The target is protein GrpE from Mycoplasmatota.

Target sequence: MKEKDKDKLKEKPVEETTENTLEETKTPSTVDEKLEGIQRELEGVKDKYLRALAEMENFKKRNSEELKRERKYAAQPIADKLIDQLEVFEQALNIQTEDANFKNFLYGFKMIKDMLFNVLVDEGVKKINLVPGDAFDPNTMEPIEAIYDPNQPENTIIKVVKNGYMFKDRLLRPVTVVINQKPETEEQSETKNENLDGNVA

Starting binder sequence: SEEAALRLYAEIFRQLLRFARGGSRVARRALRELRRALSQQFSERQTERLVRAFRAFGSEDDFREFARLARRVAQ

This is the structural model for those sequences.
């Protein structure tokens, strides 16, 4: 029924310590009080140590997951810098030139450009596929112009102006589109005309 | 124009070099593929001259030298 004043019991002498027990002019009950105080401190330190170990393990786990995420997206900065330039370069390669030898040289660079783009695809770049008639989605598309075609539903895509791209599950570039919308009404124009007439009288 | 296309290509090469110096594995892979593709179309000497021109491209004179080299190599 009293097994616990024992947790450090190899040594048995209750008053045996390295510290103040050498004063031992005190009664046995005074030594017992000091021993109980030391035991409480030891238990508190053990609790703090165990909590610190647990916090350290949680911190290591969280850092490991964050590092994995950073590696997953490591190619995003270079993809971000290059994708627009590669598209513009492809368009420039389609330019008519009168020098057939120079045109052939530029066509060789088109093959190299395609190879560089494929490196980005291998790292997780994907072109967003859209067709005219698809519904407009503000999460992946950016309208640059509105045209009205009454034969098509409102807020659908009329055409793609500039390609959009994903990097894995992140949006890298939105698709630039022309959307189908009805024209704005004239009511805003009328408010400006009111200011002019109000002065005459 | 033809010169605008060459300027864009030189800029792409310069960006690949910057990222490769910053430790990007993707950029180093892209540079290796670029060298391989050039050496499939051009001699080793021509490839080395093109690569050197891309690294040195920083002025209008560098661009003119590159354009001249590109026209000779295309012949």
């Amino acid at each position: 029924m009293k097994e616990k004043d024992k947790d450090k019991l190899k040594e048995k002498p209750v008053e045996e310590t390295t510290e103040n027990t050498l004063e031992e002019t005190k009664t046995p009950s005074t030594v017992d009080e000091k021993l109980e105080g030391i035991q409480r401190e030891l238990e508190g330190v053990k609790d703090k140590y165990l909590r610190a170990l647990a916090e350290m393990e949680n911190f290591k786990k969280r850092n490991s997951e964050e590092l994995k995420r950073e590696r997953k997206y490591a190619a995003q900065p270079i993809a971000d810098k290059l994708i627009d330039q590669l598209e513009v370069f492809e368009q420039a390669l389609n330019i008519q030139t009168e020098d057939a030898n120079f045109k052939n040289f530029l066509y060789g660079f088109k093959m190299i450009k395609d190879m560089l783009f494929n490196v980005l695809v291998d790292e997780g770049v994907k072109k967003i596929n859209l067709v005219p008639g698809d519904a407009f989605d503000p999460n992946t598309m950016e309208p640059i112009e509105a045209i009205y075609d009454p034969n098509q539903p409102e807020n659908t895509i009329i055409k793609v102006v500039k390609n959009g791209y994903m990097f894995k599950d992140r949006l890298l570039r939105p698709v630039t589109v022309v959307i189908n919308q009805k024209p704005e009404t004239e009511e805003q124009s009328e408010t400006k005309n009111e200011n002019l007439d109000g002065n005459v009288a | 124009s033809e010169e605008a296309a060459l300027r864009l290509y030189a800029e792409i090469f310069r960006q690949l070099l910057r990222f490769a110096r910053g430790g990007s594995r993707v950029a180093r892979r892209a540079l290796r593929e670029l060298r391989r593709a050039l050496s499939q179309q051009f001699s080793e000497r021509q490839t080395e001259r093109l690569v050197r021109a891309f690294r040195a491209f920083g002025s209008e004179d560098d661009f003119r030298e590159f354009a001249r080299l590109a026209r000779r190599v295309a012949q």

All structures and binding effects described here are predicted by computation, and none has been measured.

## Variant 1: a leucine isomer

L8->I leaves predicted affinity essentially unchanged. In the binder's first helix, either side chain rests against target V88 and F89, so this nonpolar patch seems indifferent to where the chain branches. The starting design remains the baseline.

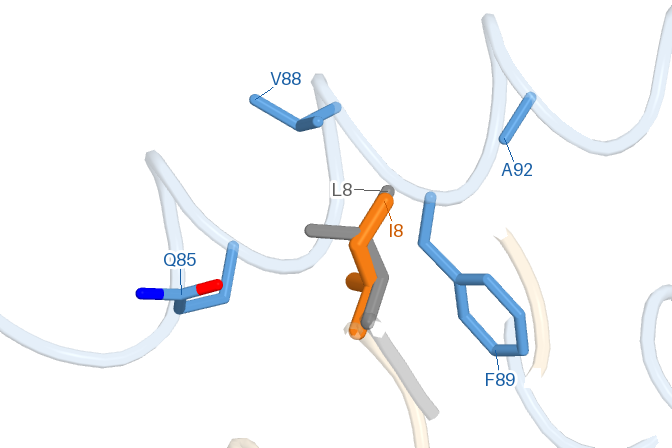
L8->I beside target V88 and F89, with the old side chain gray, the new one orange and target residues blue. Each close-up shows one of several predicted models, with close polar atoms joined by dashes; the description keeps to bonds found in a majority of the models.

## Variant 2: positions 8, 12 and 27

With L8->V + I12->H + A27->S, predicted affinity holds steady. The shorter V8 loses target V88 and F89 and only grazes A92, while H12 keeps target F89 but gives up Q85. Binder position 27 skims target I78 as before. A new hydrogen bond from binder Y9 to the backbone of target A92 may offset the lost packing. The baseline stays.

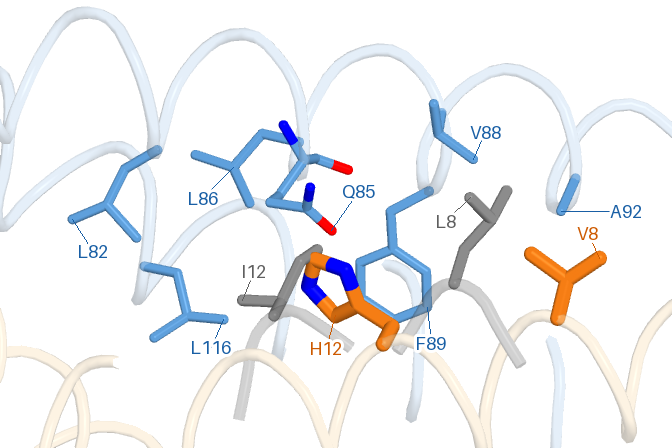
L8->V and I12->H near target Q85, V88, F89 and A92.

## Variant 3: positions 9 and 67

Y9->F + A67->V is predicted to boost binding greatly. Binder F9, in the first helix, lies against the same target residues as the tyrosine: F89, F109 and I112. Removing the hydroxyl plausibly spares the cost of burying a polar group among them. Position 67, in the binder's fourth helix, has no steady target contact either way, though valine could affect the fold. Neither substitution is tested alone, and both enter the baseline.

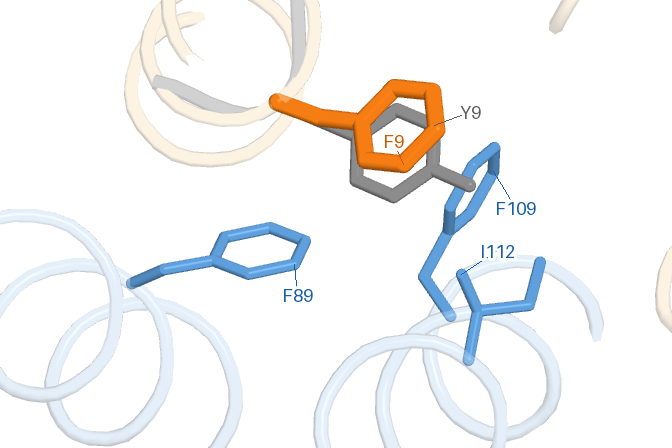
Y9->F among target F89, F109 and I112.

## Variant 4: tyrosine and arginine in the first helix

Predicted affinity decreases sharply with F9->Y + L16->R, and the model finds no reliable bound arrangement. The hydroxyl returns to the target's F89, F109 and I112 cluster, and a charge replaces a leucine lying loosely by target I78, L82 and L116. Since the starting design docks with Y9, the arginine probably contributes. Neither substitution is kept.

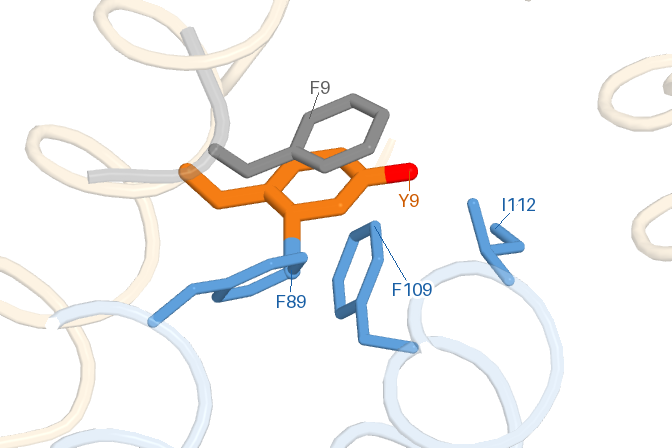
F9->Y with target F89, F109 and I112.

## Variant 5: positions 9 and 38

F9->R + L38->M makes the modelled interface deteriorate severely, leaving its geometry uncertain. In the baseline, binder F9 and L38 both meet target I112. Methionine is a mild replacement for leucine, so the likelier cause is arginine, whose charge would be poorly accommodated in the ring's nonpolar site. The baseline stands.

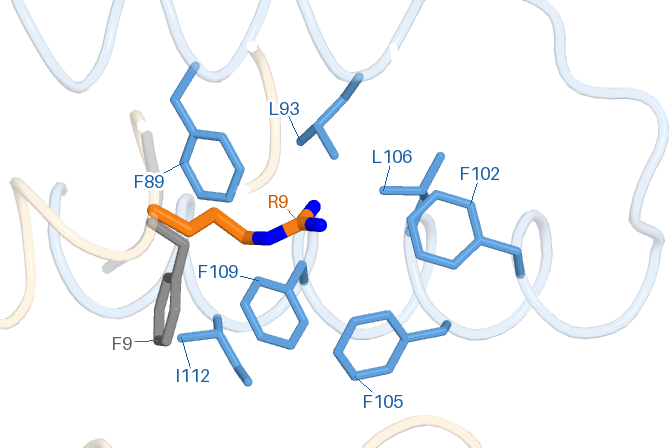
F9->R near target F89, F109 and I112.

## Variant 6: an amide at position 16

L16->Q lowers predicted affinity. The binder's leucine lightly touches target I78, L82 and L116, whereas glutamine brushes L82 and Q85. Contacts shift along the first helix, with binder L8 losing target F89 and binder F19 losing target P77, despite some gains near the N-terminus. Even a loosely packed position apparently benefits from matching its nonpolar surroundings, and L16 is retained.

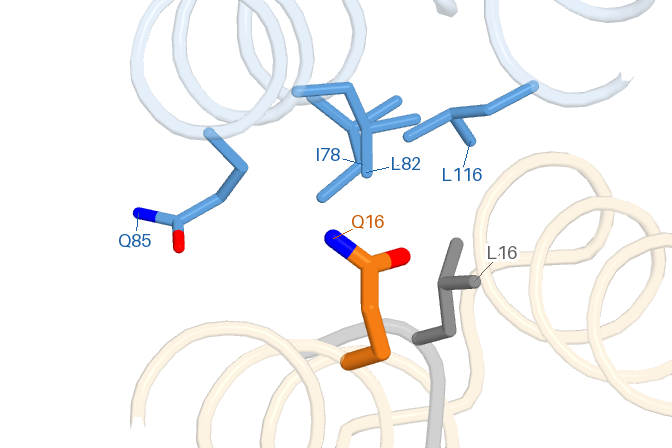
L16->Q beside target I78, L82, Q85 and L116.

## Variant 7: positions 9, 26 and 33

Predicted affinity is far lower for F9->A + V26->A + E33->I, which has no dependable docked structure. The alanines remove the binder's ring from target F89, F109 and I112 and trim the valine that meets target A75, I78 and E123. Isoleucine replaces a glutamate lying against target M115. Lost packing at two separate sites is a reasonable explanation, and the variant is dropped.

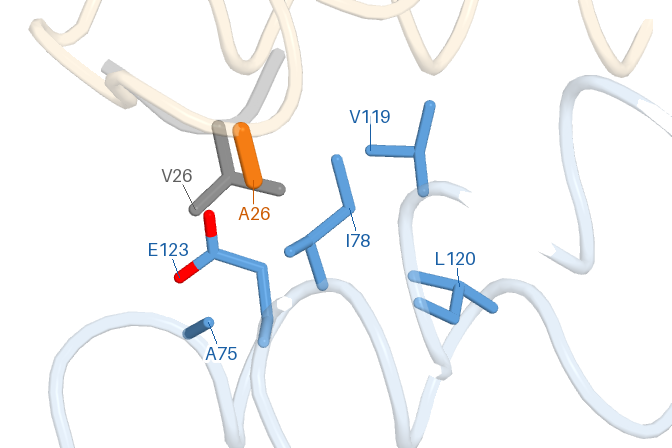
V26->A near target A75, I78 and E123.

## Variant 8: positions 8, 27 and 33

L8->V + A27->F + E33->P is predicted to diminish binding drastically, and the binder cannot be placed with confidence. V8 was tolerated in variant 2, which directs suspicion to the binder's second helix. Proline at 33, opposite target M115, would interrupt backbone hydrogen bonding, and a ring at 27 may crowd the space near target I78. The baseline is unchanged.

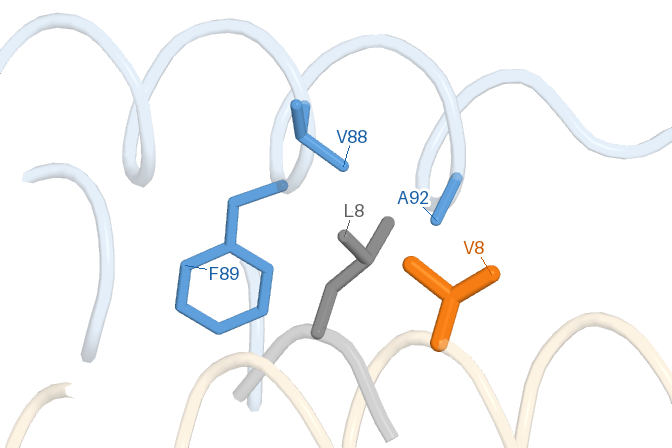
L8->V beside target V88, F89 and A92.

## Variant 9: glycine in the second helix

Predicted affinity increases with A37->G. Both residues make only slight contact with target I112 and M115. Nearby, binder L34 gains target L116 and binder R36 takes over target M115 from binder E33, while the salt bridge from binder R29 to target E123 is lost. Glycine usually destabilizes a helix, but here removing the methyl may let the helix settle more favorably on the target. G37 joins the baseline.

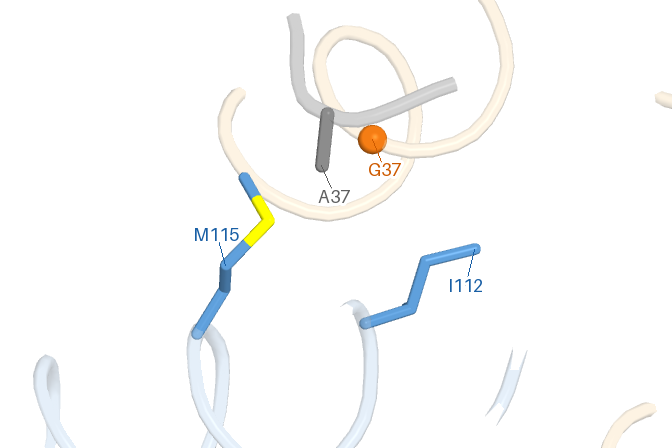
A37->G opposite target I112 and M115.

## Variant 10: positions 6 and 9

The modelled interface deteriorates badly under L6->F + F9->R, with no trustworthy placement of the binder. Its L6 normally packs against target F105 and F109, where a ring might be too bulky. The outcome echoes variant 5, strengthening the inference that arginine at 9 is unsuited to the target's aromatic cluster. Both substitutions are discarded.

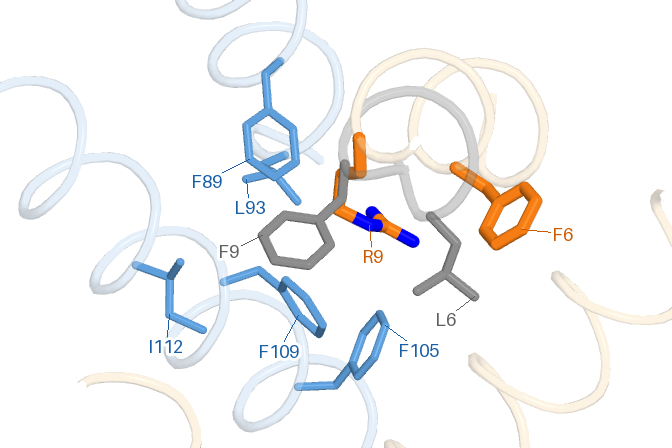
L6->F and F9->R near target F89, F105, F109 and I112.

## Variant 11: positions 2, 41 and 74

For E2->D + Q41->E + A74->Y, predicted affinity is lower. Binder D2 still touches target F102, and binder E41 still touches target G108. In the fourth helix, Y74 keeps target F105 and adds N101 and N104. The contacts do not explain the decline, although a charge pressed against target G108 could be costly. The baseline is retained.

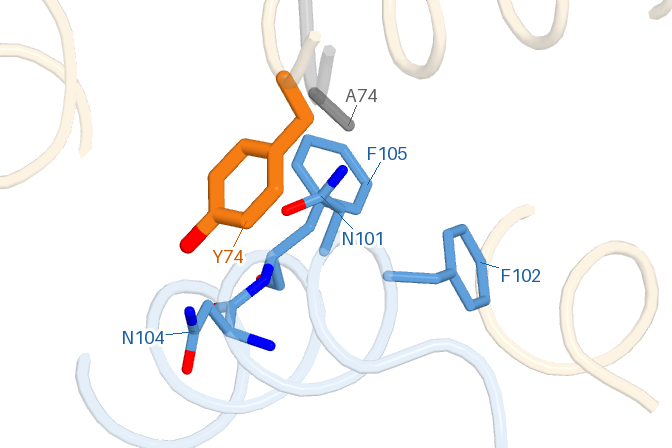
A74->Y beside target N101, N104 and F105.

## Variant 12: the loop after the second helix

F42->S is predicted to diminish binding. The binder's loop phenylalanine lies against target F105, whereas serine makes no lasting contact. Binder F9 also loses target I112 and binder A70 loses target F105, though binder L50 gains target F109. The ring seems both to cover nonpolar surface and to support the packing around it, and F42 stays.

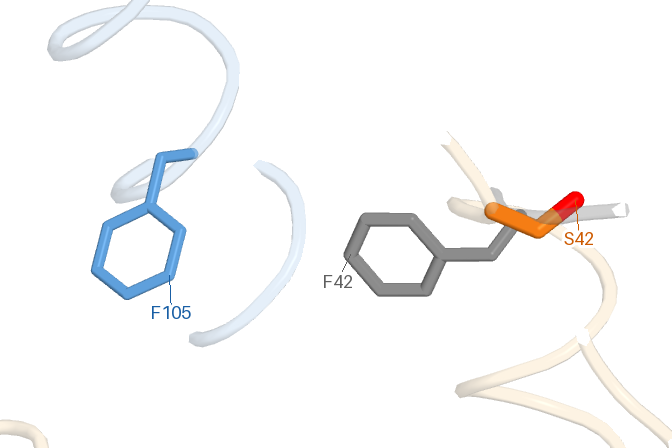
F42->S next to target F105.

## Variant 13: positions 5, 9 and 41

A5->T + F9->H + Q41->A brings a steep decrease in predicted affinity and no convincing complex. Binder A5 lies near target F89, A92, L93 and L106, where threonine adds bulk and a hydroxyl. Histidine puts a smaller, polar ring at 9, and alanine shortens the side chain that covers target G108. Any of these could contribute, and none is kept.

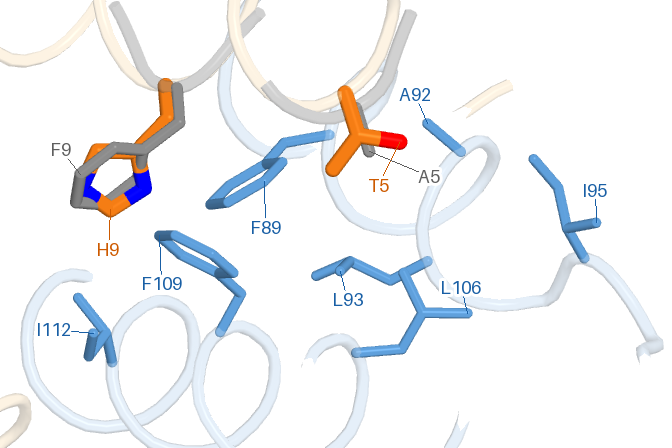
A5->T and F9->H near target F89, A92, L93, F109 and I112.

## Variant 14: positions 19 and 30

F19->L + A30->M has little net effect on predicted affinity. Binder L19 keeps target I78 but loses the ring's contacts with P77 and K81. In the second helix, M30 packs against target L82, L116, V119 and L120, where alanine only grazes L116 and V119. Gain and loss may cancel, and the baseline stays.

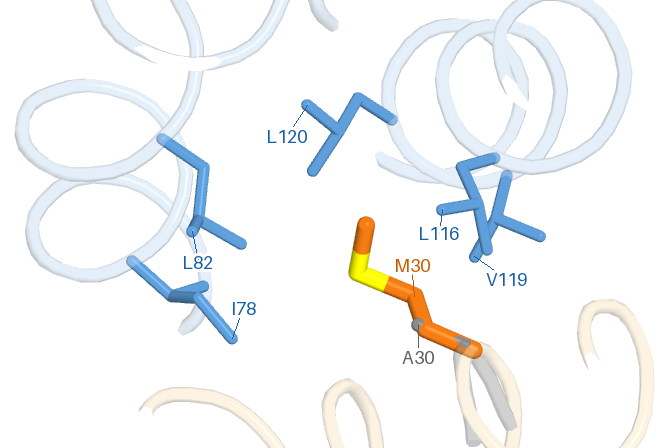
A30->M among target L82, L116, V119 and L120.

## Variant 15: positions 1 and 36

Predicted affinity is about the same with S1->T + R36->S. The binder's first residue skims target I95 in either form. S36 gives up most of the arginine's contact with target M115, while binder L34 gains target I112. The arginine's packing therefore appears dispensable, but the baseline does not change.

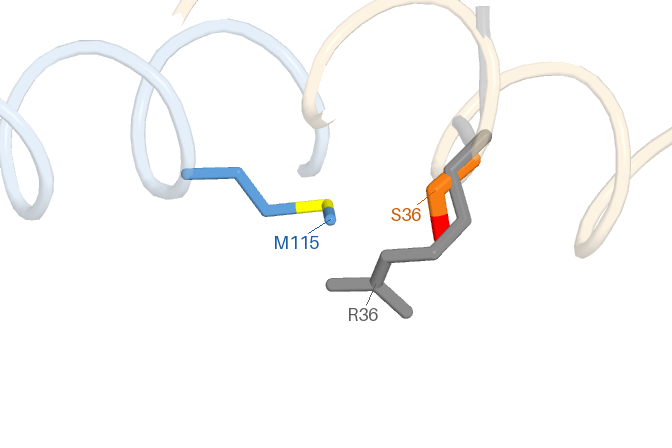
R36->S beside target M115.

## Variant 16: positions 16, 25 and 41

With L16->M + R25->N + Q41->L, predicted affinity decreases. Binder M16 meets target L116 instead of L82, and L41 keeps target G108 while adding I112. N25 loses the salt bridge to target E123, and binder R29 switches from target D122 to E123. Weaker charge pairing may outweigh the added packing, though the effects cannot be separated. The variant is set aside.

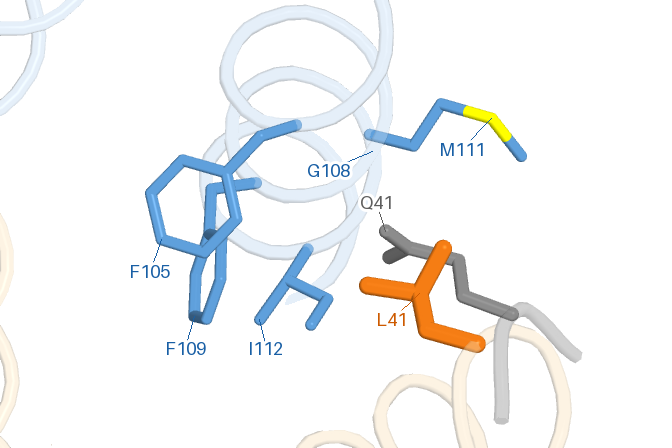
Q41->L near target G108 and I112.

## Variant 17: positions 8, 40 and 41

The modelled interface improves with L8->P + Q40->R + Q41->M. Binder P8 keeps target V88 and F89 and adds A92, while R40, like the glutamine, only brushes target M115. M41 extends beyond target G108 to F105 and F109, although binder F42 loses target F105 and binder F9 loses target I112. Methionine's flexible, nonpolar chain plausibly suits these rings, but no substitution is isolated. All three enter the baseline.

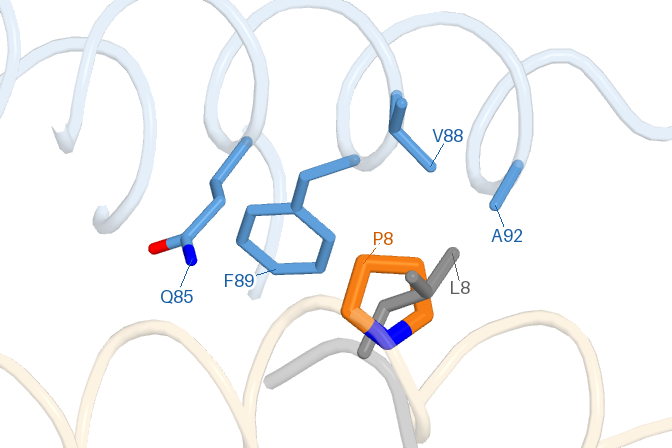
L8->P beside target V88, F89 and A92.

## Variant 18: arginine at position 8

P8->R makes no appreciable difference to predicted affinity. Binder R8 keeps target V88 and F89 but loses A92, perhaps packing with its hydrocarbon stem while its charge stays in water. This tolerance suggests that proline is not essential to the preceding gain. The baseline keeps P8.

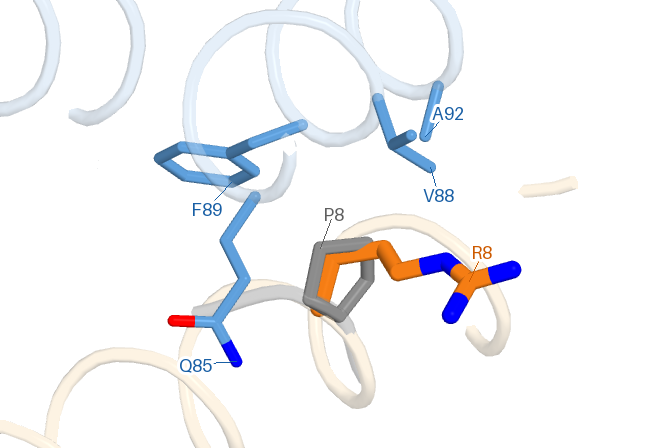
P8->R beside target V88, F89 and A92.

## What the predictions favor

The best design overall is variant 17, which carries L8->P + Y9->F + A37->G + Q40->R + Q41->M + A67->V. Its interface is modelled with confidence, and its predicted affinity is far higher than that of the starting design.

Final binder sequence: SEEAALRPFAEIFRQLLRFARGGSRVARRALRELRRGLSRMFSERQTERLVRAFRAFGSEDDFREFVRLARRVAQ

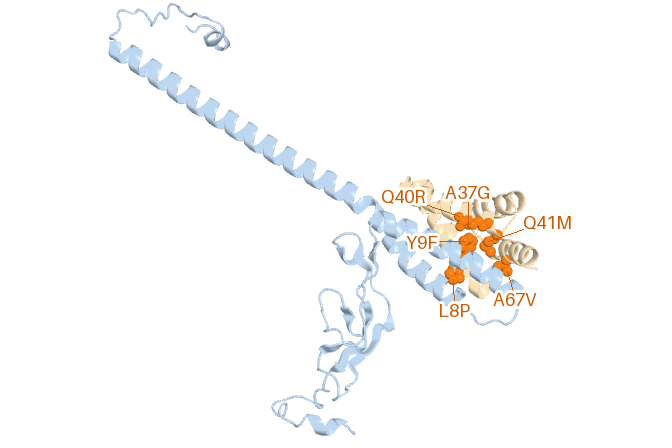
The final complex, with the target pale blue, the binder pale orange and side chains that differ from the start as orange spheres.

The predictions favor nonpolar coverage of target F89, F105, F109 and I112, supplied by binder L6, F9, L38, M41 and F42. Phenylalanine is the preferred residue at 9: every variant that replaces it fares much worse, although each carries other substitutions too. Single substitutions support leucine over glutamine at 16, near target L82, phenylalanine over serine at 42, and glycine over alanine at 37, opposite target I112 and M115. Methionine at 41 is promising, but its separate effect is unknown.

Toward the other end of the interface, binder F19 and V26 cover target I78, and the predictions are consistent with keeping binder R25 and R29 paired with target E123 and D122. Binder position 8 accepts varied side chains, and positions 1 and 36 also appear permissive.

The changes to avoid are polar, charged or very small residues at binder position 9, polar residues at 16, a small polar replacement for F42, and probably proline within the second helix. Added contacts alone do not ensure higher predicted affinity for this target.